# Side-chain swaps in a nanobody against a Devosia DUF1801 protein

Target, a DUF1801 domain-containing protein from unclassified Devosia: MSAASNVKLLSGDNPQIPKGVGNAPVASYIAAVPGWKHGIVRAVDELVVSTIPGVKKAVKWNTPLYGLDGSTWFLSMHCFKTYVRLTFFNGTELDPLPEKSSKVPGVRYHDIGEAQGIDTDRLTAWIKQAVLLPGESCEKDHDGEARPGRCQRADRHAYRKPWRLARRNPRPHPGLDQASRSGRRRRVEMG

Starting nanobody, numbered sequentially rather than by an antibody scheme: EVQLVESGGGLVRAGGSLRLSCAASLRSSGLVIRDMGWFRQDPGKEREFVAAILMISGSTSYPDSVKGRFTISKDNARNAVYLQMNNLKPEDTAVYYCAVEVVDLDTGGVPSYWGQGTQVTVSS

This is the structural model for those sequences.
Amino acid sequence: MSAASNVKLLSGDNPQIPKGVGNAPVASYIAAVPGWKHGIVRAVDELVVSTIPGVKKAVKWNTPLYGLDGSTWFLSMHCFKTYVRLTFFNGTELDPLPEKSSKVPGVRYHDIGEAQGIDTDRLTAWIKQAVLLPGESCEKDHDGEARPGRCQRADRHAYRKPWRLARRNPRPHPGLDQASRSGRRRRVEMG
Amino acid sequence: EVQLVESGGGLVRAGGSLRLSCAASLRSSGLVIRDMGWFRQDPGKEREFVAAILMISGSTSYPDSVKGRFTISKDNARNAVYLQMNNLKPEDTAVYYCAVEVVDLDTGGVPSYWGQGTQVTVSS
């Protein structure tokens, strides 16, 4: 029992962390996880960061969240009595399929028990796949489960108008060559 | 960095068909393709979205103006997409640009890249 933590532990010894964006609230969550789950949540966070150095983090609903844009998420983790649950919000698109189903469409879980440890290769492969899918903004209940009917998929049509690419100044080229190099021999002119 | 090469444009009579191709070359190990698509632009107008496909799932999207006539497809091994354009109309005349959205694993960013464009002309 850690007397150094002033953080309240909820069901499953899941820390109660005020919602917040960035690294700090996730670090507070990890530091407050007691016992054998501490090593698991720390290792998951380290693996996510090593796989995607630019990942964005937040804590919402006492749950660390990982995403690319700071408002939609591909992964979360939550402590339960006998396991740490990883939630892949588009988990049904992953290969291999994470082993636990959810009532929330698209969601799958990977549960890590005390003796199981982390399959680094498998988790890395899942993370790399997950970031190629639209992010999600699902609500969760206090137990860290996604709430049925409360998931919003990010717009999977990233080319919607207006698009950030319209701020670039590409030069149309009928010959199909790109002028992407330092403006040398492949220079593009209006036809 | 990412380079895009479009092909398949040209002149066709109304009612005809064309197939556009676009292949992406990734120059950096930290970039992974997320989705690819097509836009088109008439002189003096803003670019119009035409079609997109998520490379991992194959999910597609089209505006009403081309739905049912245009079909986007992918080849992940070649980092390529294709636009089959059927029942072409004079209104489809435009420069067609391939676009790609990639995930930059090192920064977490999602940069986009554009091709040089290929002309499609539909004569009545």
């Amino acid at each position: 029992m850690s007397a150094a933590s002033n953080v309240k532990l909820l069901s499953g010894d899941n820390p109660q962390i005020p919602k917040g964006v960035g690294n700090a609230p996730v670090a507070s969550y990890i530091a407050a996880v007691p016992g054998w789950k501490h090593g698991i949540v720390r290792a998951v966070d380290e693996l996510v960061v090593s796989t995607i150095p630019g990942v964005k983090k937040a804590v919402k609903w006492n749950t660390p969240l990982y995403g690319l844009d700071g408002s939609t998420w591909f992964l979360s983790m939550h402590c339960f009595k006998t396991y740490v649950r990883l939630t892949f919000f588009n988990g049904t698109e992953l290969d291999p399929l994470p082993e636990k189903s959810s009532k929330v469409p698209g969601v799958r879980y990977h549960d890590i028990g005390e003796a199981q440890g982390i399959d680094t290769d498998r988790l890395t492969a899942w993370i790399k796949q997950a970031v190629l899918l639209p992010g999600e903004s699902c609500e969760k209940d206090h137990d860290g489960e996604a709430r049925p009917g409360r998931c919003q998929r990010a717009d999977r049509h990233a080319y919607r108008k207006p698009w950030r690419l319209a701020r670039r100044n590409p030069r149309p080229h009928p010959g199909l060559d790109q002028a992407s190099r330092s403006g040398r021999r492949r220079r593009v002119e209006m036809g | 960095e990412v380079q895009l090469v479009e092909s398949g444009g040209g002149l066709v009579r109304a009612g005809g068909s064309l197939r556009l191709s676009c292949a992406a070359s990734l120059r950096s190990s930290g970039l992974v393709i997320r989705d690819m698509g097509w836009f088109r632009q008439d002189p003096g107008k803003e670019r119009e979205f035409v079609a997109a496909i998520l490379m991992i799932s194959g999910s597609t999207s089209y505006p009403d103006s081309v739905k049912g006539r245009f079909t986007i497809s992918k080849d992940n091994a070649r980092n390529a997409v294709y636009l089959q354009m059927n029942n072409l109309k004079p209104e489809d005349t435009a420069v067609y640009y391939c676009a790609v959205e990639v995930v930059d694993l090192d920064t977490g960013g999602v940069p986009s890249y554009w091709g040089q464009g290929t002309q499609v002309t539909v004569s009545s």

The site centred on the target's helical Leu132 and the loop residues Leu133 and Pro134, with Ile52, Leu68 and Tyr159 also engaged. All structures and binding effects were computed and await experimental confirmation. Each mutant was made from, and compared with, the best design so far, called the baseline.

## 1. I56L

The I56L swap in CDR2 reinforced the predicted interaction and was carried forward. Ile56 had packed against target Gln129, Leu132 and Leu133, whereas leucine, its differently branched isomer, held only Gln129 and Leu133. The binder shifted, and its Trp114 left target Leu165. These losses did not account for the gain.

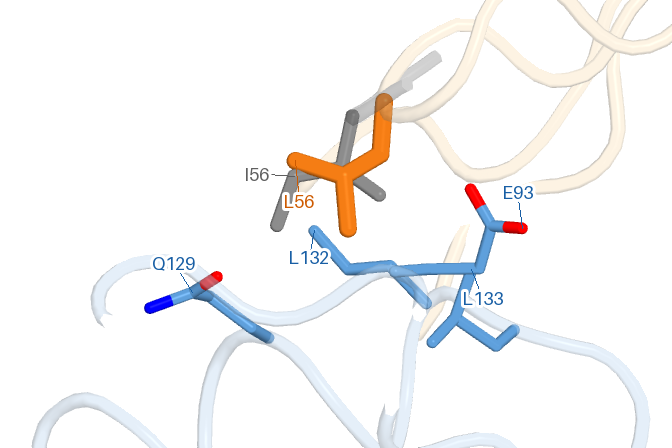
I56L near target Gln129, Leu132 and Leu133, with the old side chain gray, the new orange and target residues blue. Only one of the repeated predictions is pictured each time, with dashes for its possible hydrogen bonds; some don't hold up in repeat predictions, and the text doesn't count them.

## 2. P111R

The P111R mutant lost predicted strength against the baseline. Neither residue at this CDR3 position made steady target contact, and binder Ser57 even gained a hydrogen bond to target Glu93. Proline may have helped by holding the loop's shape.

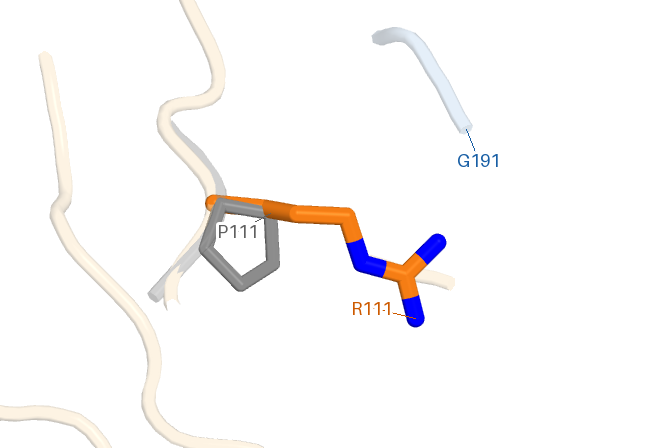
P111R and target Gly191, with the old binder overlaid on the new pose.

## 3. T107I and G108L

Together, T107I and G108L counted as a large setback for predicted binding. In CDR3, Thr107 had grazed target Gly54 and Lys56, and Gly108 had grazed target Ile52, Gly54 and Leu68. The mutant could not be placed reliably, perhaps because the added bulk did not fit there.

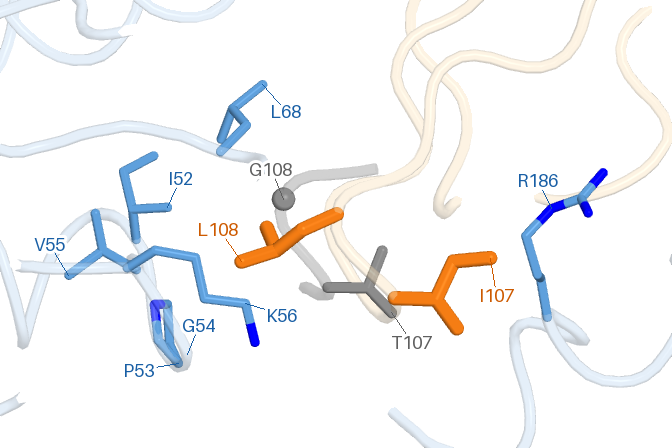
T107I and G108L near target Ile52, Gly54, Lys56 and Leu68.

## 4. S59D and E101P

With S59D and E101P, binding was predicted to be looser. Neither Ser59 in CDR2 nor Glu101 in CDR3 had steady target contacts in the baseline, and the mutant's placement was uncertain. Proline might have distorted CDR3, but the two effects could not be separated.

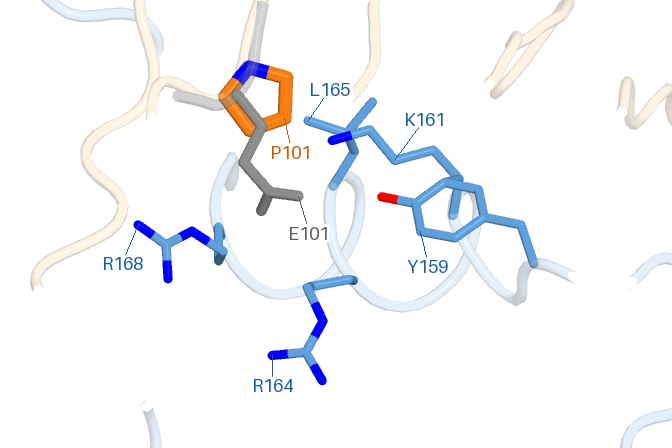
E101P near target Tyr159, Arg164 and Leu165, overlaid on the earlier design's pose.

## 5. G108K

G108K severely undermined the modelled interaction. Lysine replaced the glycine lying near target Ile52, Gly54 and Leu68, and again no dependable pose emerged. Both substitutions at 108 were thus consistent with a need for glycine's small size or backbone freedom.

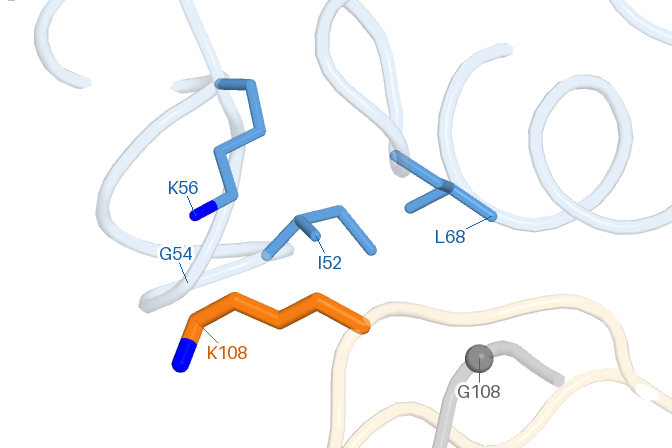
G108K near target Ile52, Gly54, Lys56 and Leu68.

## 6. L105A

The L105A mutant kept roughly the baseline's predicted strength and was not adopted. Leu105 in CDR3 had only brushed target Thr51, Ile52, Pro53 and Val131. In a shifted pose, alanine packed against Ile52 and made a backbone-to-backbone hydrogen bond with target Gly54. Leucine's extra carbons had apparently contributed little.

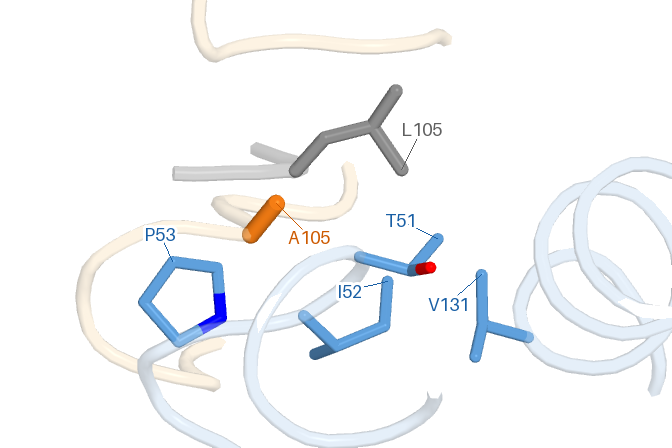
L105A near target Thr51, Ile52, Pro53 and Val131.

## 7. L105Y

L105Y rated as a large advance in predicted binding and gave the new baseline. Where leucine had made glancing contacts, tyrosine packed against target Lys128 and Val131 and hydrogen-bonded to the Lys128 backbone. Binder Trp114 also regained target Leu165. A long ring tipped with a hydroxyl probably suited this helix by reaching both its greasy side chains and its polar backbone.

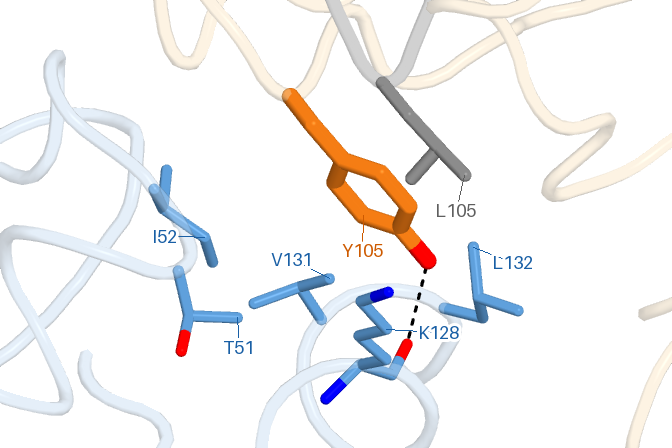
L105Y near target Ile52, Lys128, Val131 and Leu132.

## 8. S112E

For S112E, expected binding was on par with the baseline, which was retained. Serine and glutamate at this CDR3 position both packed against target Leu165. The new charge found no salt bridge, despite the target's many arginines.

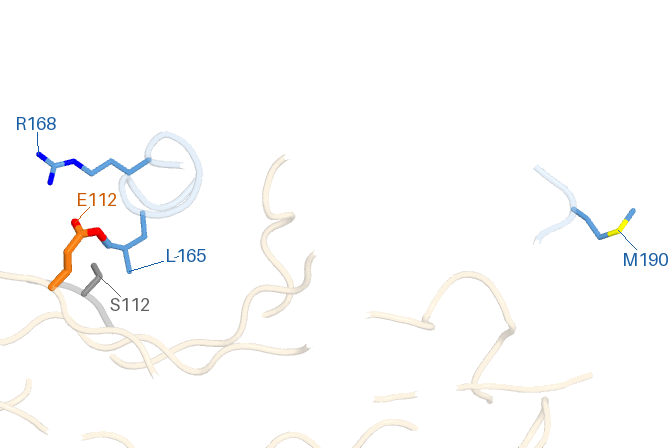
S112E near target Leu165, Arg168 and Met190.

## 9. V32Y

The V32Y swap in CDR1 left the predicted interaction essentially undisturbed and was set aside. Tyrosine, like valine, rested on target Leu132. Binder Tyr105 gained contact with that leucine while binder Leu56 lost it, suggesting that packing was merely redistributed.

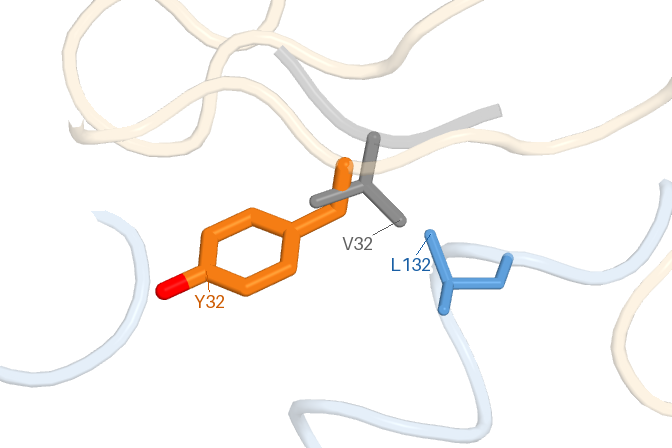
V32Y beside target Leu132.

## 10. Y105L and D106N

The mutant combining Y105L and D106N fell far below the baseline in predicted strength. Leu105 gave up tyrosine's packing on target Lys128 and Val131 and its hydrogen bond, leaving only light contacts. Asn106 formed a backbone-to-backbone hydrogen bond with target Gly54, which aspartate had only skimmed. Given mutant 7, losing tyrosine was the likelier cause.

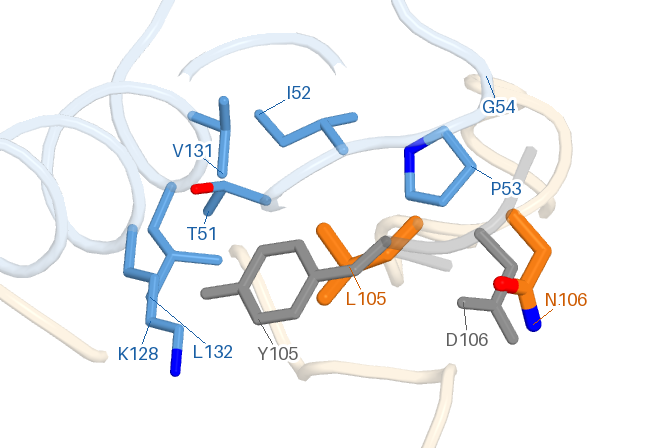
Y105L and D106N near target Gly54, Lys128 and Val131.

## 11. A99F and T107N

The CDR3 pair A99F and T107N was judged unfavorable for predicted binding. Phe99 lost alanine's faint contacts with target Trp163 and Leu165, while Asn107 stayed marginal near target Gly54. The shifted loop gained backbone hydrogen bonds to target Gly54 and Leu68, but binder Arg34 lost its bond to the target's Leu133 backbone and binder Ser57 left target Glu93. Those losses may have outweighed the gains.

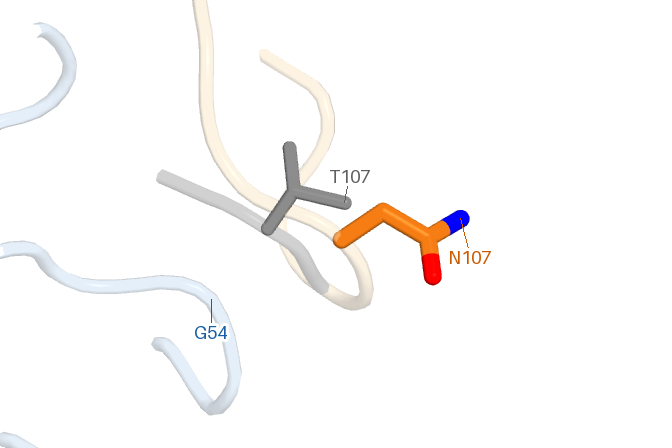
T107N beside target Gly54.

## 12. L56P

With L56P, binding was predicted to be far looser. Leu56 had spanned target Gln129, Leu132 and Leu133 in this baseline, but proline reached only Leu132. Neighbouring binder Ser57 also lost target Glu93. Proline was probably too short for the patch and may have bent CDR2.

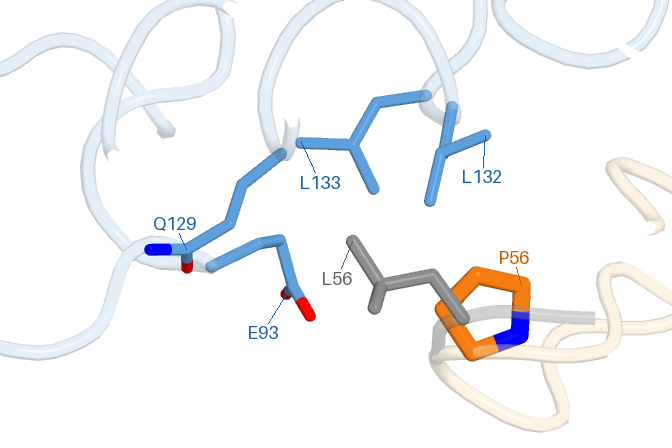
L56P near target Glu93, Gln129, Leu132 and Leu133.

## 13. L54F and D106N

L54F and D106N together strengthened the modelled interaction, and both entered the baseline. In CDR2, Leu54 had packed against target Pro134 and Tyr159, whereas phenylalanine covered Leu133 and Pro134, a nonpolar surface suited to a flat ring. Asn106 hardly met the target. As the pose moved, binder Arg34 gained packing on target Leu68 and a hydrogen bond to the Val131 backbone, and drew away from the like-charged target Arg164. Binder Asp35 also hydrogen-bonded to target Tyr159. Neither swap was tested alone, so credit remained unassigned.

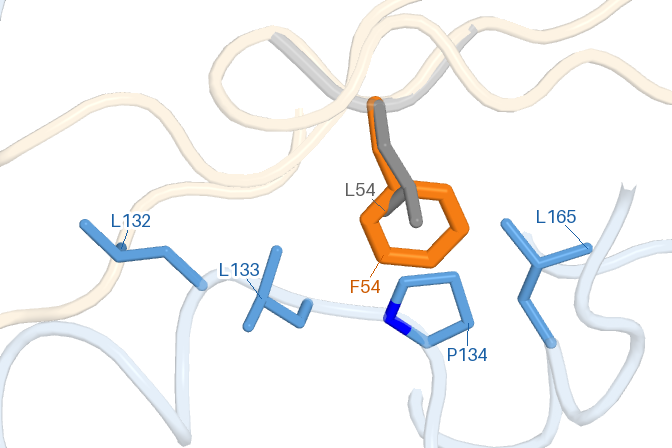
L54F near target Leu132, Leu133 and Pro134, with the old binder overlaid on the new pose.

## 14. R34V

The R34V mutant lost much of the baseline's predicted strength. Arg34 in CDR1 had packed against target Leu68 and Leu132 and hydrogen-bonded to the backbone of Val131 and Leu133. Valine kept only Leu132, and binder Val103 also lost target Val131 and Leu132. Arginine's reach and hydrogen-bond donors probably secured the end of this helix, which valine could not do.

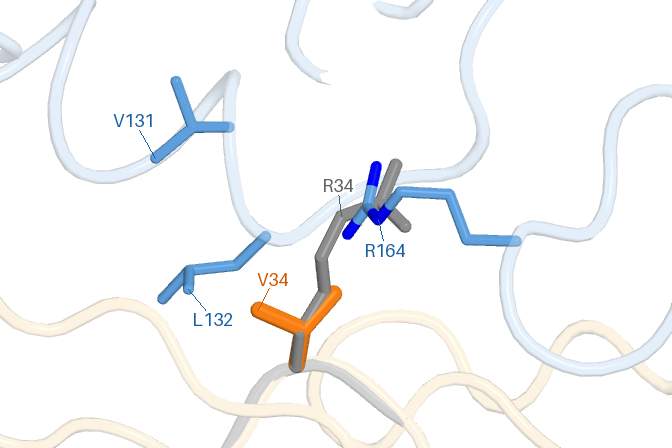
R34V near target Val131, Leu132 and Arg164, with the old binder overlaid on the new pose.

## 15. G30D

G30D ranked as neutral for predicted binding and was not kept. Neither glycine nor aspartate at this CDR1 position touched the target steadily, so the added charge apparently had no partner.

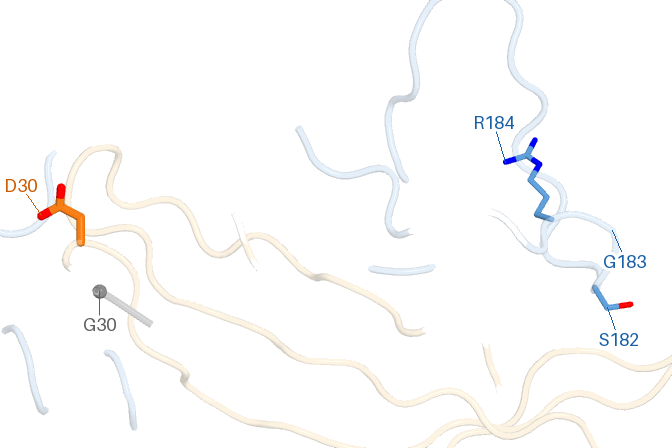
G30D with target Ser182, Gly183 and Arg184.

## 16. Y105S

For Y105S, expected binding was looser than the baseline's. Tyrosine had packed against target Ile52, Lys128 and Val131 and bonded to the Lys128 backbone, while serine merely grazed target Thr51 and Pro53. A hydroxyl seemed insufficient without the ring to position it.

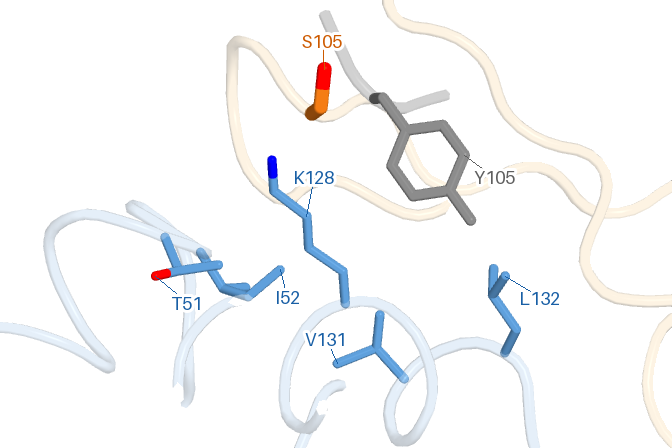
Y105S near target Thr51, Ile52, Lys128 and Val131.

## 17. L31Y and M36D

The CDR1 swaps L31Y and M36D sharply weakened the predicted interaction. Position 31 had no steady target contact before or after, while Asp36 lost methionine's backbone hydrogen bond to target Tyr159. Binder Arg34 also lost target Leu68 and both bonds to the target backbone. A charge at this normally inward-facing position may have unsettled CDR1, although M36D was not tested alone.

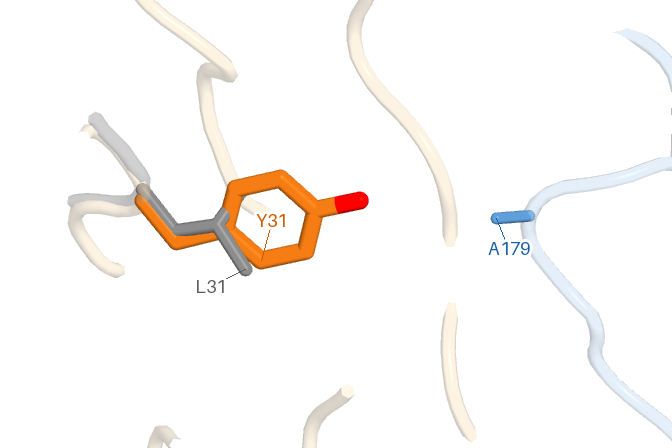
L31Y and target Ala179, with the old binder overlaid on the new pose.

## 18. G37L

The G37L mutant roughly matched the baseline's predicted strength and did not replace it. Leucine at the end of CDR1 packed against target Tyr159, which glycine had scarcely reached. The added contact brought no evident benefit.

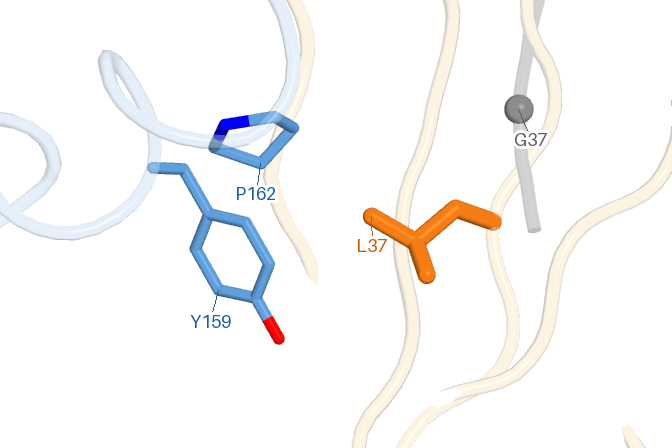
G37L near target Tyr159 and Pro162.

## Final design

The best design overall was mutant 13, carrying L54F, I56L, L105Y and D106N. Its interface was modelled with confidence, and it was predicted to bind far better than the starting nanobody.

Final sequence: EVQLVESGGGLVRAGGSLRLSCAASLRSSGLVIRDMGWFRQDPGKEREFVAAIFMLSGSTSYPDSVKGRFTISKDNARNAVYLQMNNLKPEDTAVYYCAVEVVDYNTGGVPSYWGQGTQVTVSS

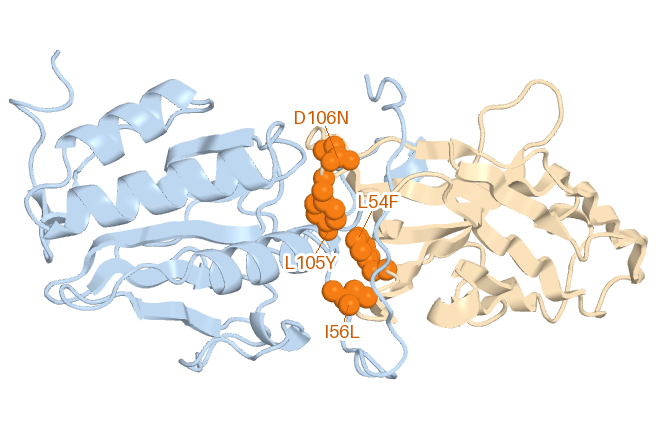
The final complex, with the target pale blue, the binder pale orange and side chains differing from the start as orange spheres.

## What the target wants

The predictions favored a binder that surrounded target residues 128–134, combining nonpolar packing with hydrogen bonds to the backbone. The best-supported anchors were binder Tyr105, with its ring and hydroxyl at target Lys128 and Val131, and binder Arg34, whose long side chain reached the backbone of target Val131 and Leu133. Leucine was preferred at binder position 56, against target Leu132 and Leu133. Phenylalanine at 54 covered target Leu133 and Pro134, though its benefit was seen only alongside D106N. Binder Val32 and Val103 completed the packing on target Leu132, while binder Asp35, Met36 and Phe39 held target Tyr159.

The predictions disfavored shortening binder residues 34 or 105, placing proline at 56, enlarging Gly108 or replacing Pro111 with arginine. Extra bulk at 32 or 37 and negative charge at 30 or 112 were tolerated but brought no computed gain.